# Designing an antibody Fv against a gammaproteobacterial NADH dehydrogenase transcriptional regulator

Target sequence: MEKRLPGLDLDALRSFVTGMECGSFAQAALRLSRSTSAVSAQLKKLESQCGAALVTKQGRHLVLTAEGEKLMSYARRLLALQ

Starting binder, numbered sequentially along VH and VL: VH: EVQLVQSGAEVKKPGSSVKVSCKASGGSFRSSTISWVRQAPGQGLEWMGVIIRVTGRINYAQKFQGRVTITADESTSTAYMELSSLRSEDTAVYYCARREISIEGGPRYYWGQGTLVTVSS VL: NFMLTQPHSVSESPGKTVTISCTRSSGNIGGSYVQWYQQRPGSAPTTVIYEGSNRPSGVPDRFSGSIDSSSNSASLTISGLKTEDEADYYCQSDDSGNLIRVFGGGTKLTVL

The predicted pose of the binder on its target:
Amino acid sequence: MEKRLPGLDLDALRSFVTGMECGSFAQAALRLSRSTSAVSAQLKKLESQCGAALVTKQGRHLVLTAEGEKLMSYARRLLALQ
Amino acid sequence: EVQLVQSGAEVKKPGSSVKVSCKASGGSFRSSTISWVRQAPGQGLEWMGVIIRVTGRINYAQKFQGRVTITADESTSTAYMELSSLRSEDTAVYYCARREISIEGGPRYYWGQGTLVTVSS
Amino acid sequence: NFMLTQPHSVSESPGKTVTISCTRSSGNIGGSYVQWYQQRPGSAPTTVIYEGSNRPSGVPDRFSGSIDSSSNSASLTISGLKTEDEADYYCQSDDSGNLIRVFGGGTKLTVL
Repeated sequence: MEKRLPGLDLDALRSFVTGMECGSFAQAALRLSRSTSAVSAQLKKLESQCGAALVTKQGRHLVLTAEGEKLMSYARRLLALQ
Repeated sequence: EVQLVQSGAEVKKPGSSVKVSCKASGGSFRSSTISWVRQAPGQGLEWMGVIIRVTGRINYAQKFQGRVTITADESTSTAYMELSSLRSEDTAVYYCARREISIEGGPRYYWGQGTLVTVSS
Repeated sequence: NFMLTQPHSVSESPGKTVTISCTRSSGNIGGSYVQWYQQRPGSAPTTVIYEGSNRPSGVPDRFSGSIDSSSNSASLTISGLKTEDEADYYCQSDDSGNLIRVFGGGTKLTVL
């Protein structure tokens, strides 16, 4: 049995990683062939599952929160194992 | 507002190496993506490589694989590009170009002022 | 990988409109956002269009960007041309999950 992060949706993790790497969640939606509302809902679901915000505003830019940075490290490893 | 300041012009001999710095002020260096792009005299823009800070991924253009190293120092908000085994055709202006994660309506793509590297025997 | 092809040069008179094309060789132009950069002689490039059609603050609304899926191309349109618009213009898009930056060859705009 492989270890998994309990309660985390892999598709939501992919949207999170893609959005941060592309520089916008709109661009992530384009690359993943999903609507922007679906990607937004996946990010909100992920934040609810984590119990914390994963991104925050810094002026005109989004930055990772401390919890977002921790999740980014785990998400990259999990997605590479697929 | 993000501003990028690059190191000064350099004159190098063939076979040597050059390391160009790109210091950022403003924005979030941790969340940025930094590309290095060069422009030989009278030529177009040529992409050299990228570092995606948020995930730590690095990729180099095939032409420069093995000669280019891109690094970043979080504590000084500075990215570096080192090009080794210099030849005369490496004479160019070297730019850092930074992408921020955009929320709304401003420029998302910023350029440094450029660093002239002249390789002459 | 794909290439972005631009005309080598274009020219037009002050007050007129010019369109600079950027054709993608393979894959869909709409699969990644297109940026446009202006470079005046002796200067670093600056962004005039990002993500297909958006203007950064301070870029005049006479600059517009569009894509056309049927021709697999992007276009920069500059209306009401001014002499200060004389510059080189580059389109740019990404490949391979934003790990590769692809630039067009550039277009020299002359305003006569």

All structures and binding changes here are computed predictions, not laboratory measurements.

## The VH loops and VL CDR3

Problem: VH Arg99, in CDR3, hydrogen-bonds to the backbone of target Glu21 and Cys22 and rests against Cys22, while VH Gly106 grazes target Arg60. Suppose Arg99 to Asp and Gly106 to Leu are introduced. What happens to binding?

Solution: It likely weakens, so the starting design remains the parent, the best design so far. The variant has no reliable pose. Aspartate cannot donate arginine's hydrogen bonds, a plausible cause, though Leu106 may contribute.

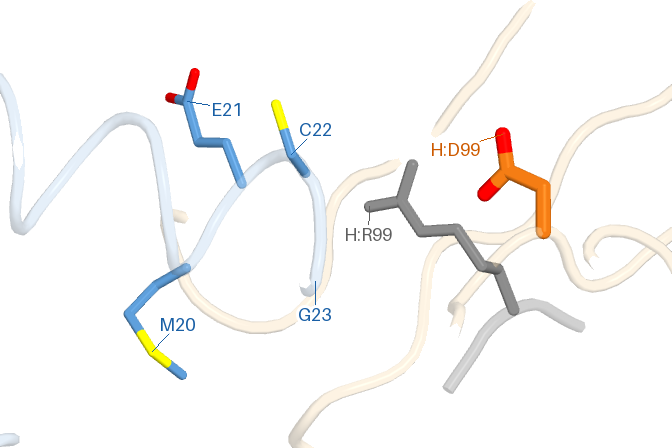
VH Arg99 to Asp near target Glu21 and Cys22, with the old side chain gray, the new one orange and target residues blue. In every panel, a dashed line is a polar contact in that particular model; the description keeps to bonds found in a majority of the models.

Problem: VH Arg108, in CDR3, hydrogen-bonds to the backbone of target Gly23. Does binding get better or worse with Arg108 to Gly?

Solution: Most likely neither, and the parent stays. Gly108 makes no lasting contact, and VH Arg99 and Ile103 lose some of theirs, suggesting that Arg108 is dispensable.

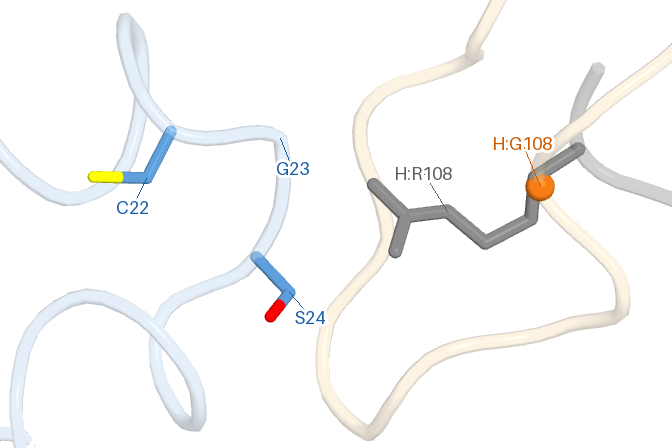
VH Arg108 to Gly near target Gly23.

Problem: VH Ser31, in CDR1, brushes target Leu62, Val63 and Leu64. VH Thr55, in CDR2, fits against target Glu21, Met72 and Arg76, hydrogen-bonding to Glu21 and, through its backbone, Arg76. What is the expected outcome of Ser31 to Gly with Thr55 to Tyr?

Solution: Probably greatly diminished binding, so neither is kept. The binder cannot be placed confidently. Tyrosine may be too bulky for threonine's niche, although its effect is not isolated.

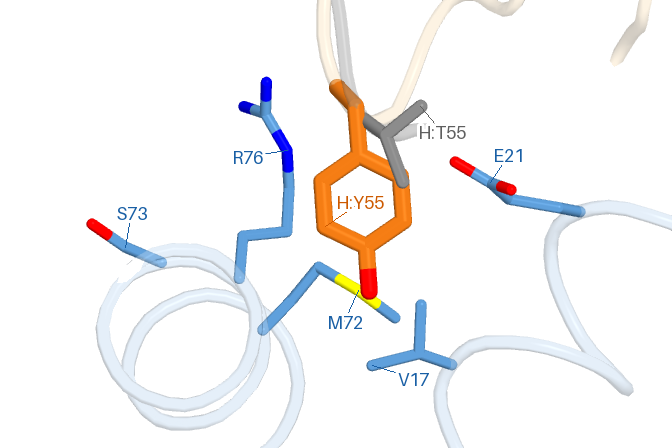
VH Thr55 to Tyr, overlaid on the parent's pose, near target Glu21, Met72 and Arg76.

Problem: VH Arg99 bonds to the target backbone at Glu21 and Cys22, and VH Gly106 skims target Arg60. Does Arg99 to Leu with Gly106 to Ser raise, lower or preserve binding?

Solution: It lowers predicted binding, and the parent stands. The pose is uncertain. Leucine, like aspartate, has no side-chain donor for backbone carbonyls, though both variants also sacrifice Gly106's flexibility.

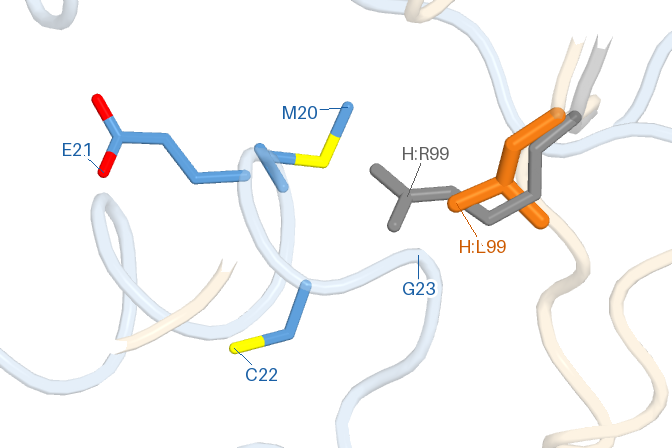
VH Arg99 to Leu near target Glu21 and Cys22.

Problem: VH Arg57, in CDR2, forms a salt bridge with target Glu21, while VL Gly97, in CDR3, just reaches target Arg31. Is Arg57 to Asn with Gly97 to Ser enhancing, neutral or detrimental?

Solution: Detrimental to predicted affinity, so both are dropped. No dependable pose emerges. Short, neutral asparagine cannot keep the salt bridge, which may explain the pair's cost.

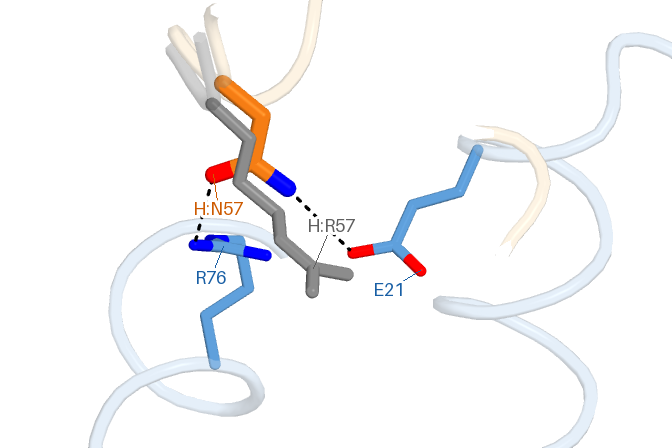
VH Arg57 to Asn near target Glu21 and Arg76.

Problem: In CDR3, VH Glu100 lies against target His61, and VH Pro107 grazes target Arg60. What happens when the binder carries Glu100 to Leu and Pro107 to Ile?

Solution: Binding probably improves, and this variant becomes the parent. Leu100 still meets His61, and Ile107 reaches target Gln27. VH Arg99 gains contact with target Gly23, while VH Val54 leaves target Glu21. Leucine may cover histidine without the cost of burying a charge, but neither replacement is tested alone.

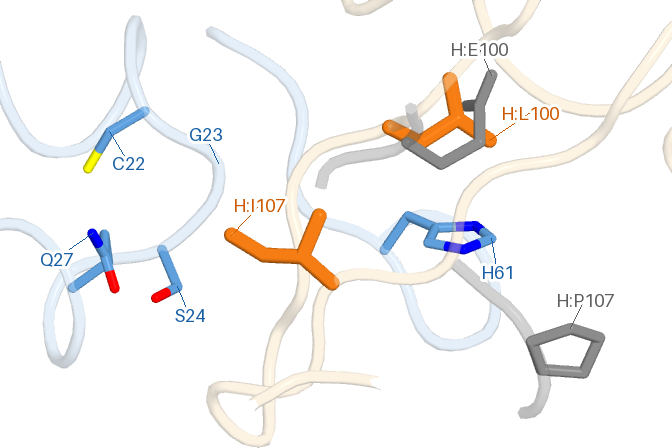
VH Glu100 to Leu and Pro107 to Ile near target His61 and Gln27, with the old binder overlaid on the new pose.

## VH CDR2 and CDR3 around the target's Met20 to Gln27

Problem: VH Val54 touches target Met20 and Leu64. VH Ile101 nestles against target Met20, Gly23 and Leu62, sharing a backbone hydrogen bond with Leu62. Suppose Val54 to Ile and Ile101 to Ser are introduced. How does binding respond?

Solution: It probably weakens sharply, and the parent is retained. No trustworthy pose results. Serine may leave the hydrophobic patch uncovered, isoleucine may crowd it, or both.

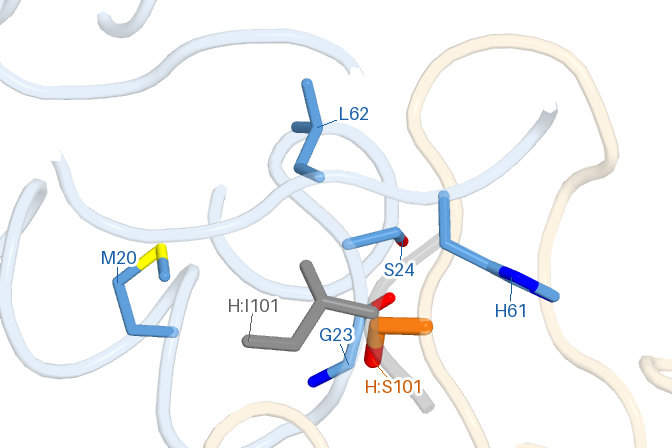
VH Ile101 to Ser, overlaid on the parent's pose, near target Met20 and Leu62.

Problem: VH Ile52, in CDR2, leans on target Glu21. Does binding get better or worse with Ile52 to Asn?

Solution: Much worse, most likely, so Ile52 stays. The model finds no convincing arrangement. Even beside a charged residue, nonpolar bulk seems to matter, perhaps by supporting glutamate's carbon chain.

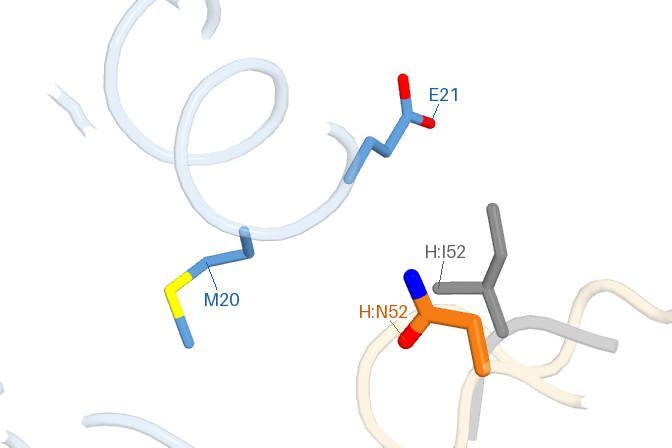
VH Ile52 to Asn near target Met20 and Glu21.

Problem: VH Ile107 rests on target Gln27. What is the expected outcome of Ile107 to Ser?

Solution: Probably improved binding, and Ser107 enters the parent. Serine only brushes target Gly23. VH Arg99 loses its Gly23 contact, and VH Ile103 its backbone bond with target Arg60. These contacts do not explain the gain.

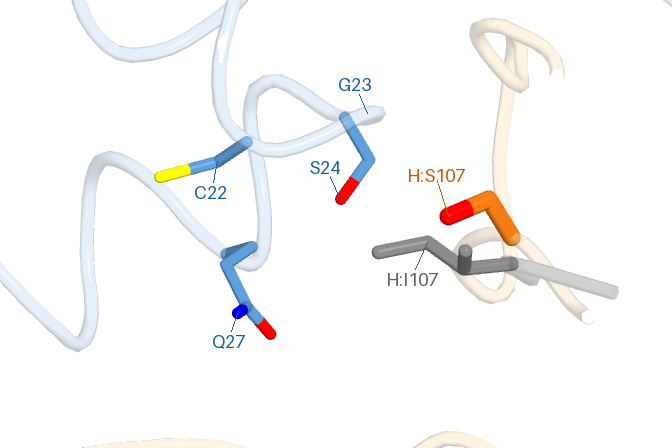
VH Ile107 to Ser near target Gly23 and Gln27.

Problem: VH Ile101 covers target Met20, Gly23 and Leu62 and bonds to Leu62's backbone. Does Ile101 to Val raise, lower or preserve binding?

Solution: It preserves predicted binding, and the parent keeps isoleucine. Valine makes the same contacts, while VH Val54 regains target Glu21 and VH Ile103 its bond to target Arg60. A slightly smaller branched hydrophobe apparently suffices.

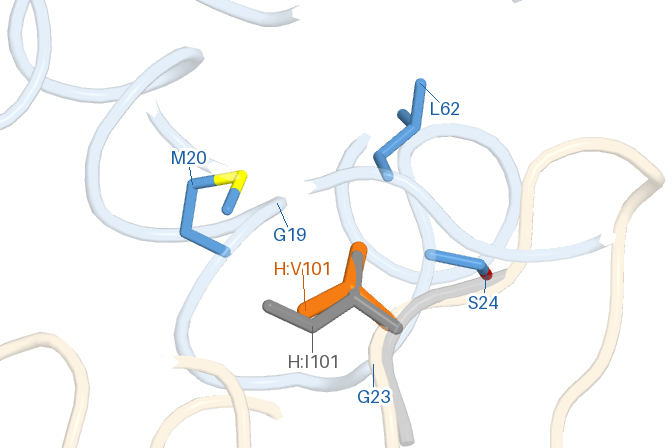
VH Ile101 to Val near target Met20, Gly23 and Leu62.

## The VH loops and VL CDR3 revisited

Problem: VH Ile101 sits on target Met20, Gly23 and Leu62, and VL Gly97 skims target Arg31. Is Ile101 to Gln with Gly97 to Arg enhancing, neutral or detrimental?

Solution: Strongly detrimental in the prediction, so neither is adopted. The pose is unresolved. Glutamine, like serine, may be too polar where valine serves, although Arg97 could also repel target Arg31.

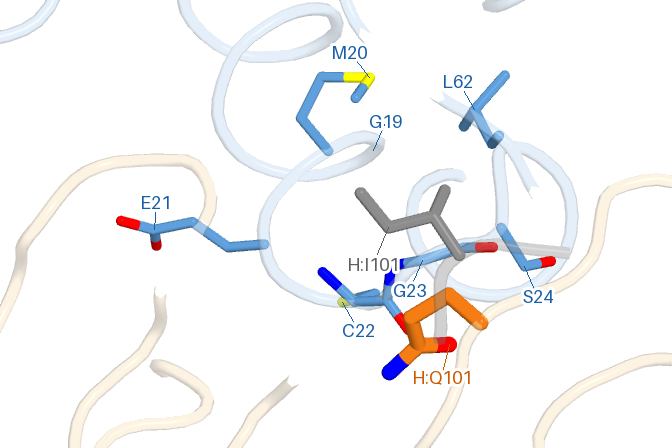
VH Ile101 to Gln near target Met20 and Leu62.

Problem: VH Thr55 hydrogen-bonds to target Glu21 and touches target Met72 and Arg76. What happens when the binder carries Thr55 to His?

Solution: Binding probably deteriorates severely, and Thr55 remains. No reliable placement is found. As with tyrosine, a ring may not fit where a small hydroxyl-bearing side chain does.

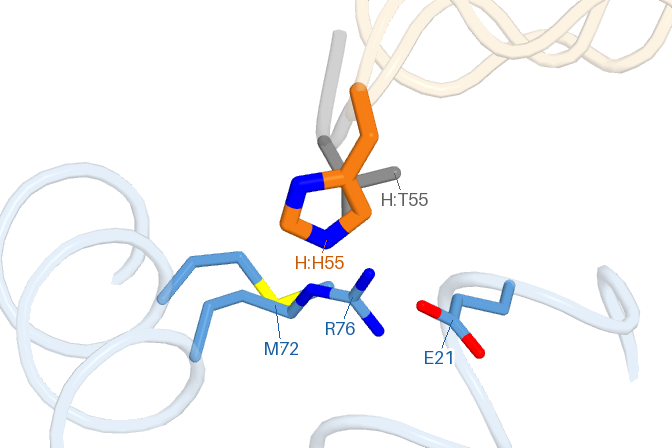
VH Thr55 to His near target Glu21, Met72 and Arg76.

Problem: VH Arg30, in CDR1, forms a salt bridge with target Glu69. Suppose Arg30 to Glu is introduced. What happens to binding?

Solution: It likely weakens greatly, leaving the parent unchanged. Glu30 holds no stable contact, presumably because reversing the charge turns attraction into repulsion.

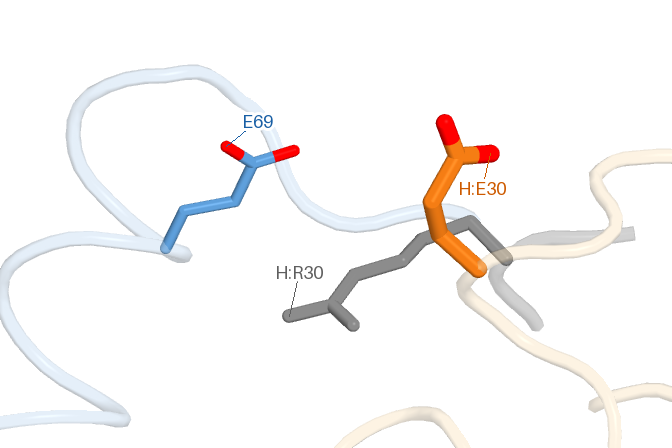
VH Arg30 to Glu near target Glu69.

## VL CDR1 and VH CDR3

Problem: In CDR1, VL Gly31 grazes target Leu30 and Arg31, and VL Tyr33 lies on target Gln27 and Leu30. Does binding get better or worse with Gly31 to Pro and Tyr33 to Asn?

Solution: Most likely neither, so the parent stays. Target Arg31 gains a hydrogen bond with Asn33 and a salt bridge with VL Asp94. VL Ser32 bonds to target Gln27, and VH Ile103 to target Arg60's backbone. These polar contacts may offset the lost aromatic packing.

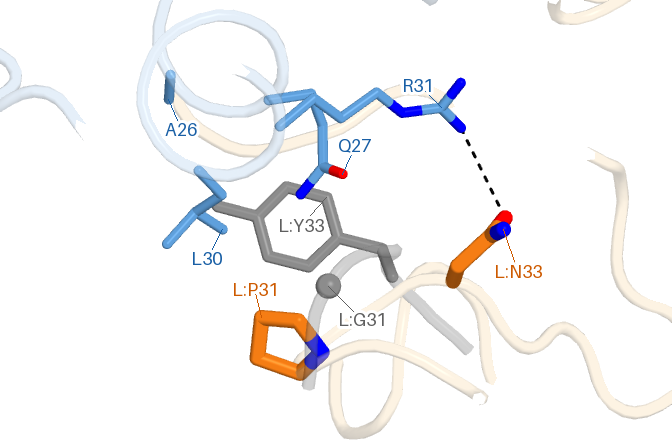
VL Gly31 to Pro and Tyr33 to Asn near target Gln27, Leu30 and Arg31.

Problem: VL Gly31 scarcely reaches target Leu30 and Arg31. What is the expected outcome of Gly31 to Arg?

Solution: Probably improved binding, making this the parent. The new arginine hydrogen-bonds to target Ser33, so its length seems to recruit a partner beyond glycine's reach.

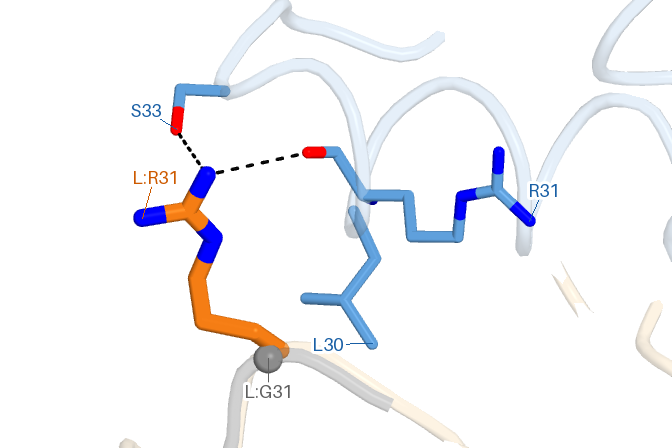
VL Gly31 to Arg near target Leu30, Arg31 and Ser33.

Problem: VL Arg31 bonds to target Ser33, while VL Tyr33 now touches target Gln27 and bonds to the backbone of target Cys22. Does VL Arg31 to Gly with Tyr33 to Leu raise, lower or preserve binding?

Solution: It lowers predicted binding, and both are discarded. Leu33 meets target Gln27 and Leu30, but both hydrogen bonds disappear. Undoing the previous gain could explain this, so leucine's own effect is unclear.

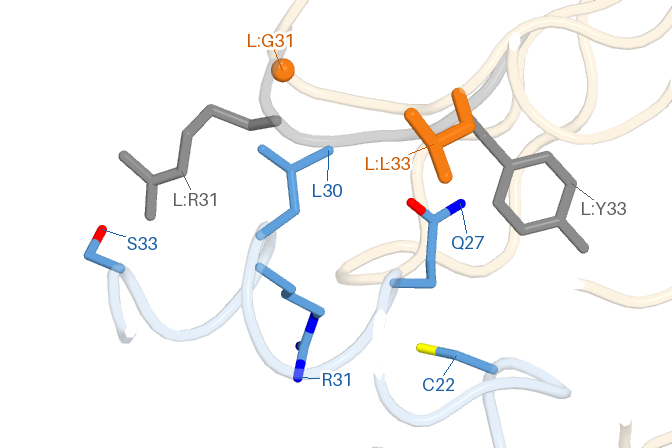
VL Arg31 to Gly and Tyr33 to Leu near target Cys22, Gln27, Leu30 and Ser33.

Problem: VH Ser102 shares a backbone hydrogen bond with target Gly23, and VL Ser32 brushes target Gln27 and Leu30. Is Ser102 to Gly with Ser32 to Tyr enhancing, neutral or detrimental?

Solution: Enhancing for predicted affinity, and both are kept. Gly102 retains the backbone bond, and Tyr32 lies against target Arg31. Aromatic rings pair well with arginine and glycine may relax the loop, but their contributions cannot be separated.

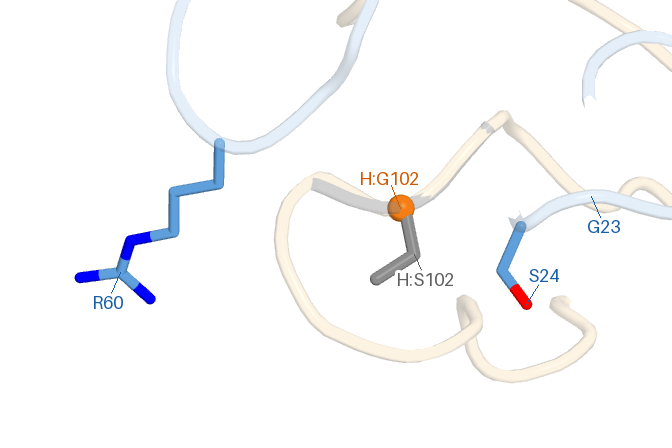
VH Ser102 to Gly near target Gly23, Ser24 and Arg60.

## The whole interface

The best design carries VH Leu100, Gly102 and Ser107 with VL Arg31 and Tyr32. It has a confidently modelled interface and is predicted to bind far better than the start.

Final sequence: VH: EVQLVQSGAEVKKPGSSVKVSCKASGGSFRSSTISWVRQAPGQGLEWMGVIIRVTGRINYAQKFQGRVTITADESTSTAYMELSSLRSEDTAVYYCARRLIGIEGGSRYYWGQGTLVTVSS VL: NFMLTQPHSVSESPGKTVTISCTRSSGNIGRYYVQWYQQRPGSAPTTVIYEGSNRPSGVPDRFSGSIDSSSNSASLTISGLKTEDEADYYCQSDDSGNLIRVFGGGTKLTVL

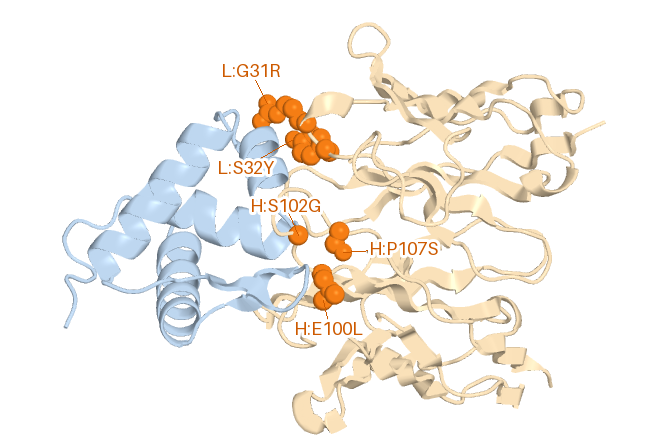
The final complex, with the target pale blue, the binder pale orange and side chains that differ from the start as orange spheres.

The predictions favor surrounding target Glu21 with a nonpolar VH Ile52, a compact hydrogen-bonding VH Thr55 and a positive VH Arg57, while VH Arg99 bonds to the backbone there. The evidence for these two arginines comes only from paired replacements. The predictions also favor a positive VH Arg30 opposite target Glu69, and isoleucine or valine at VH 101 over target Met20 and Leu62.

Around that core, they prefer serine to isoleucine at VH 107 and a long hydrogen-bond donor at VL 31. VH Leu100, VH Gly102 and VL Tyr32 are supported only as parts of pairs. They argue against rings at VH 55, negative charge at VH 30, polar side chains at VH 52 or 101, and giving up the arginines at VH 57 and 99.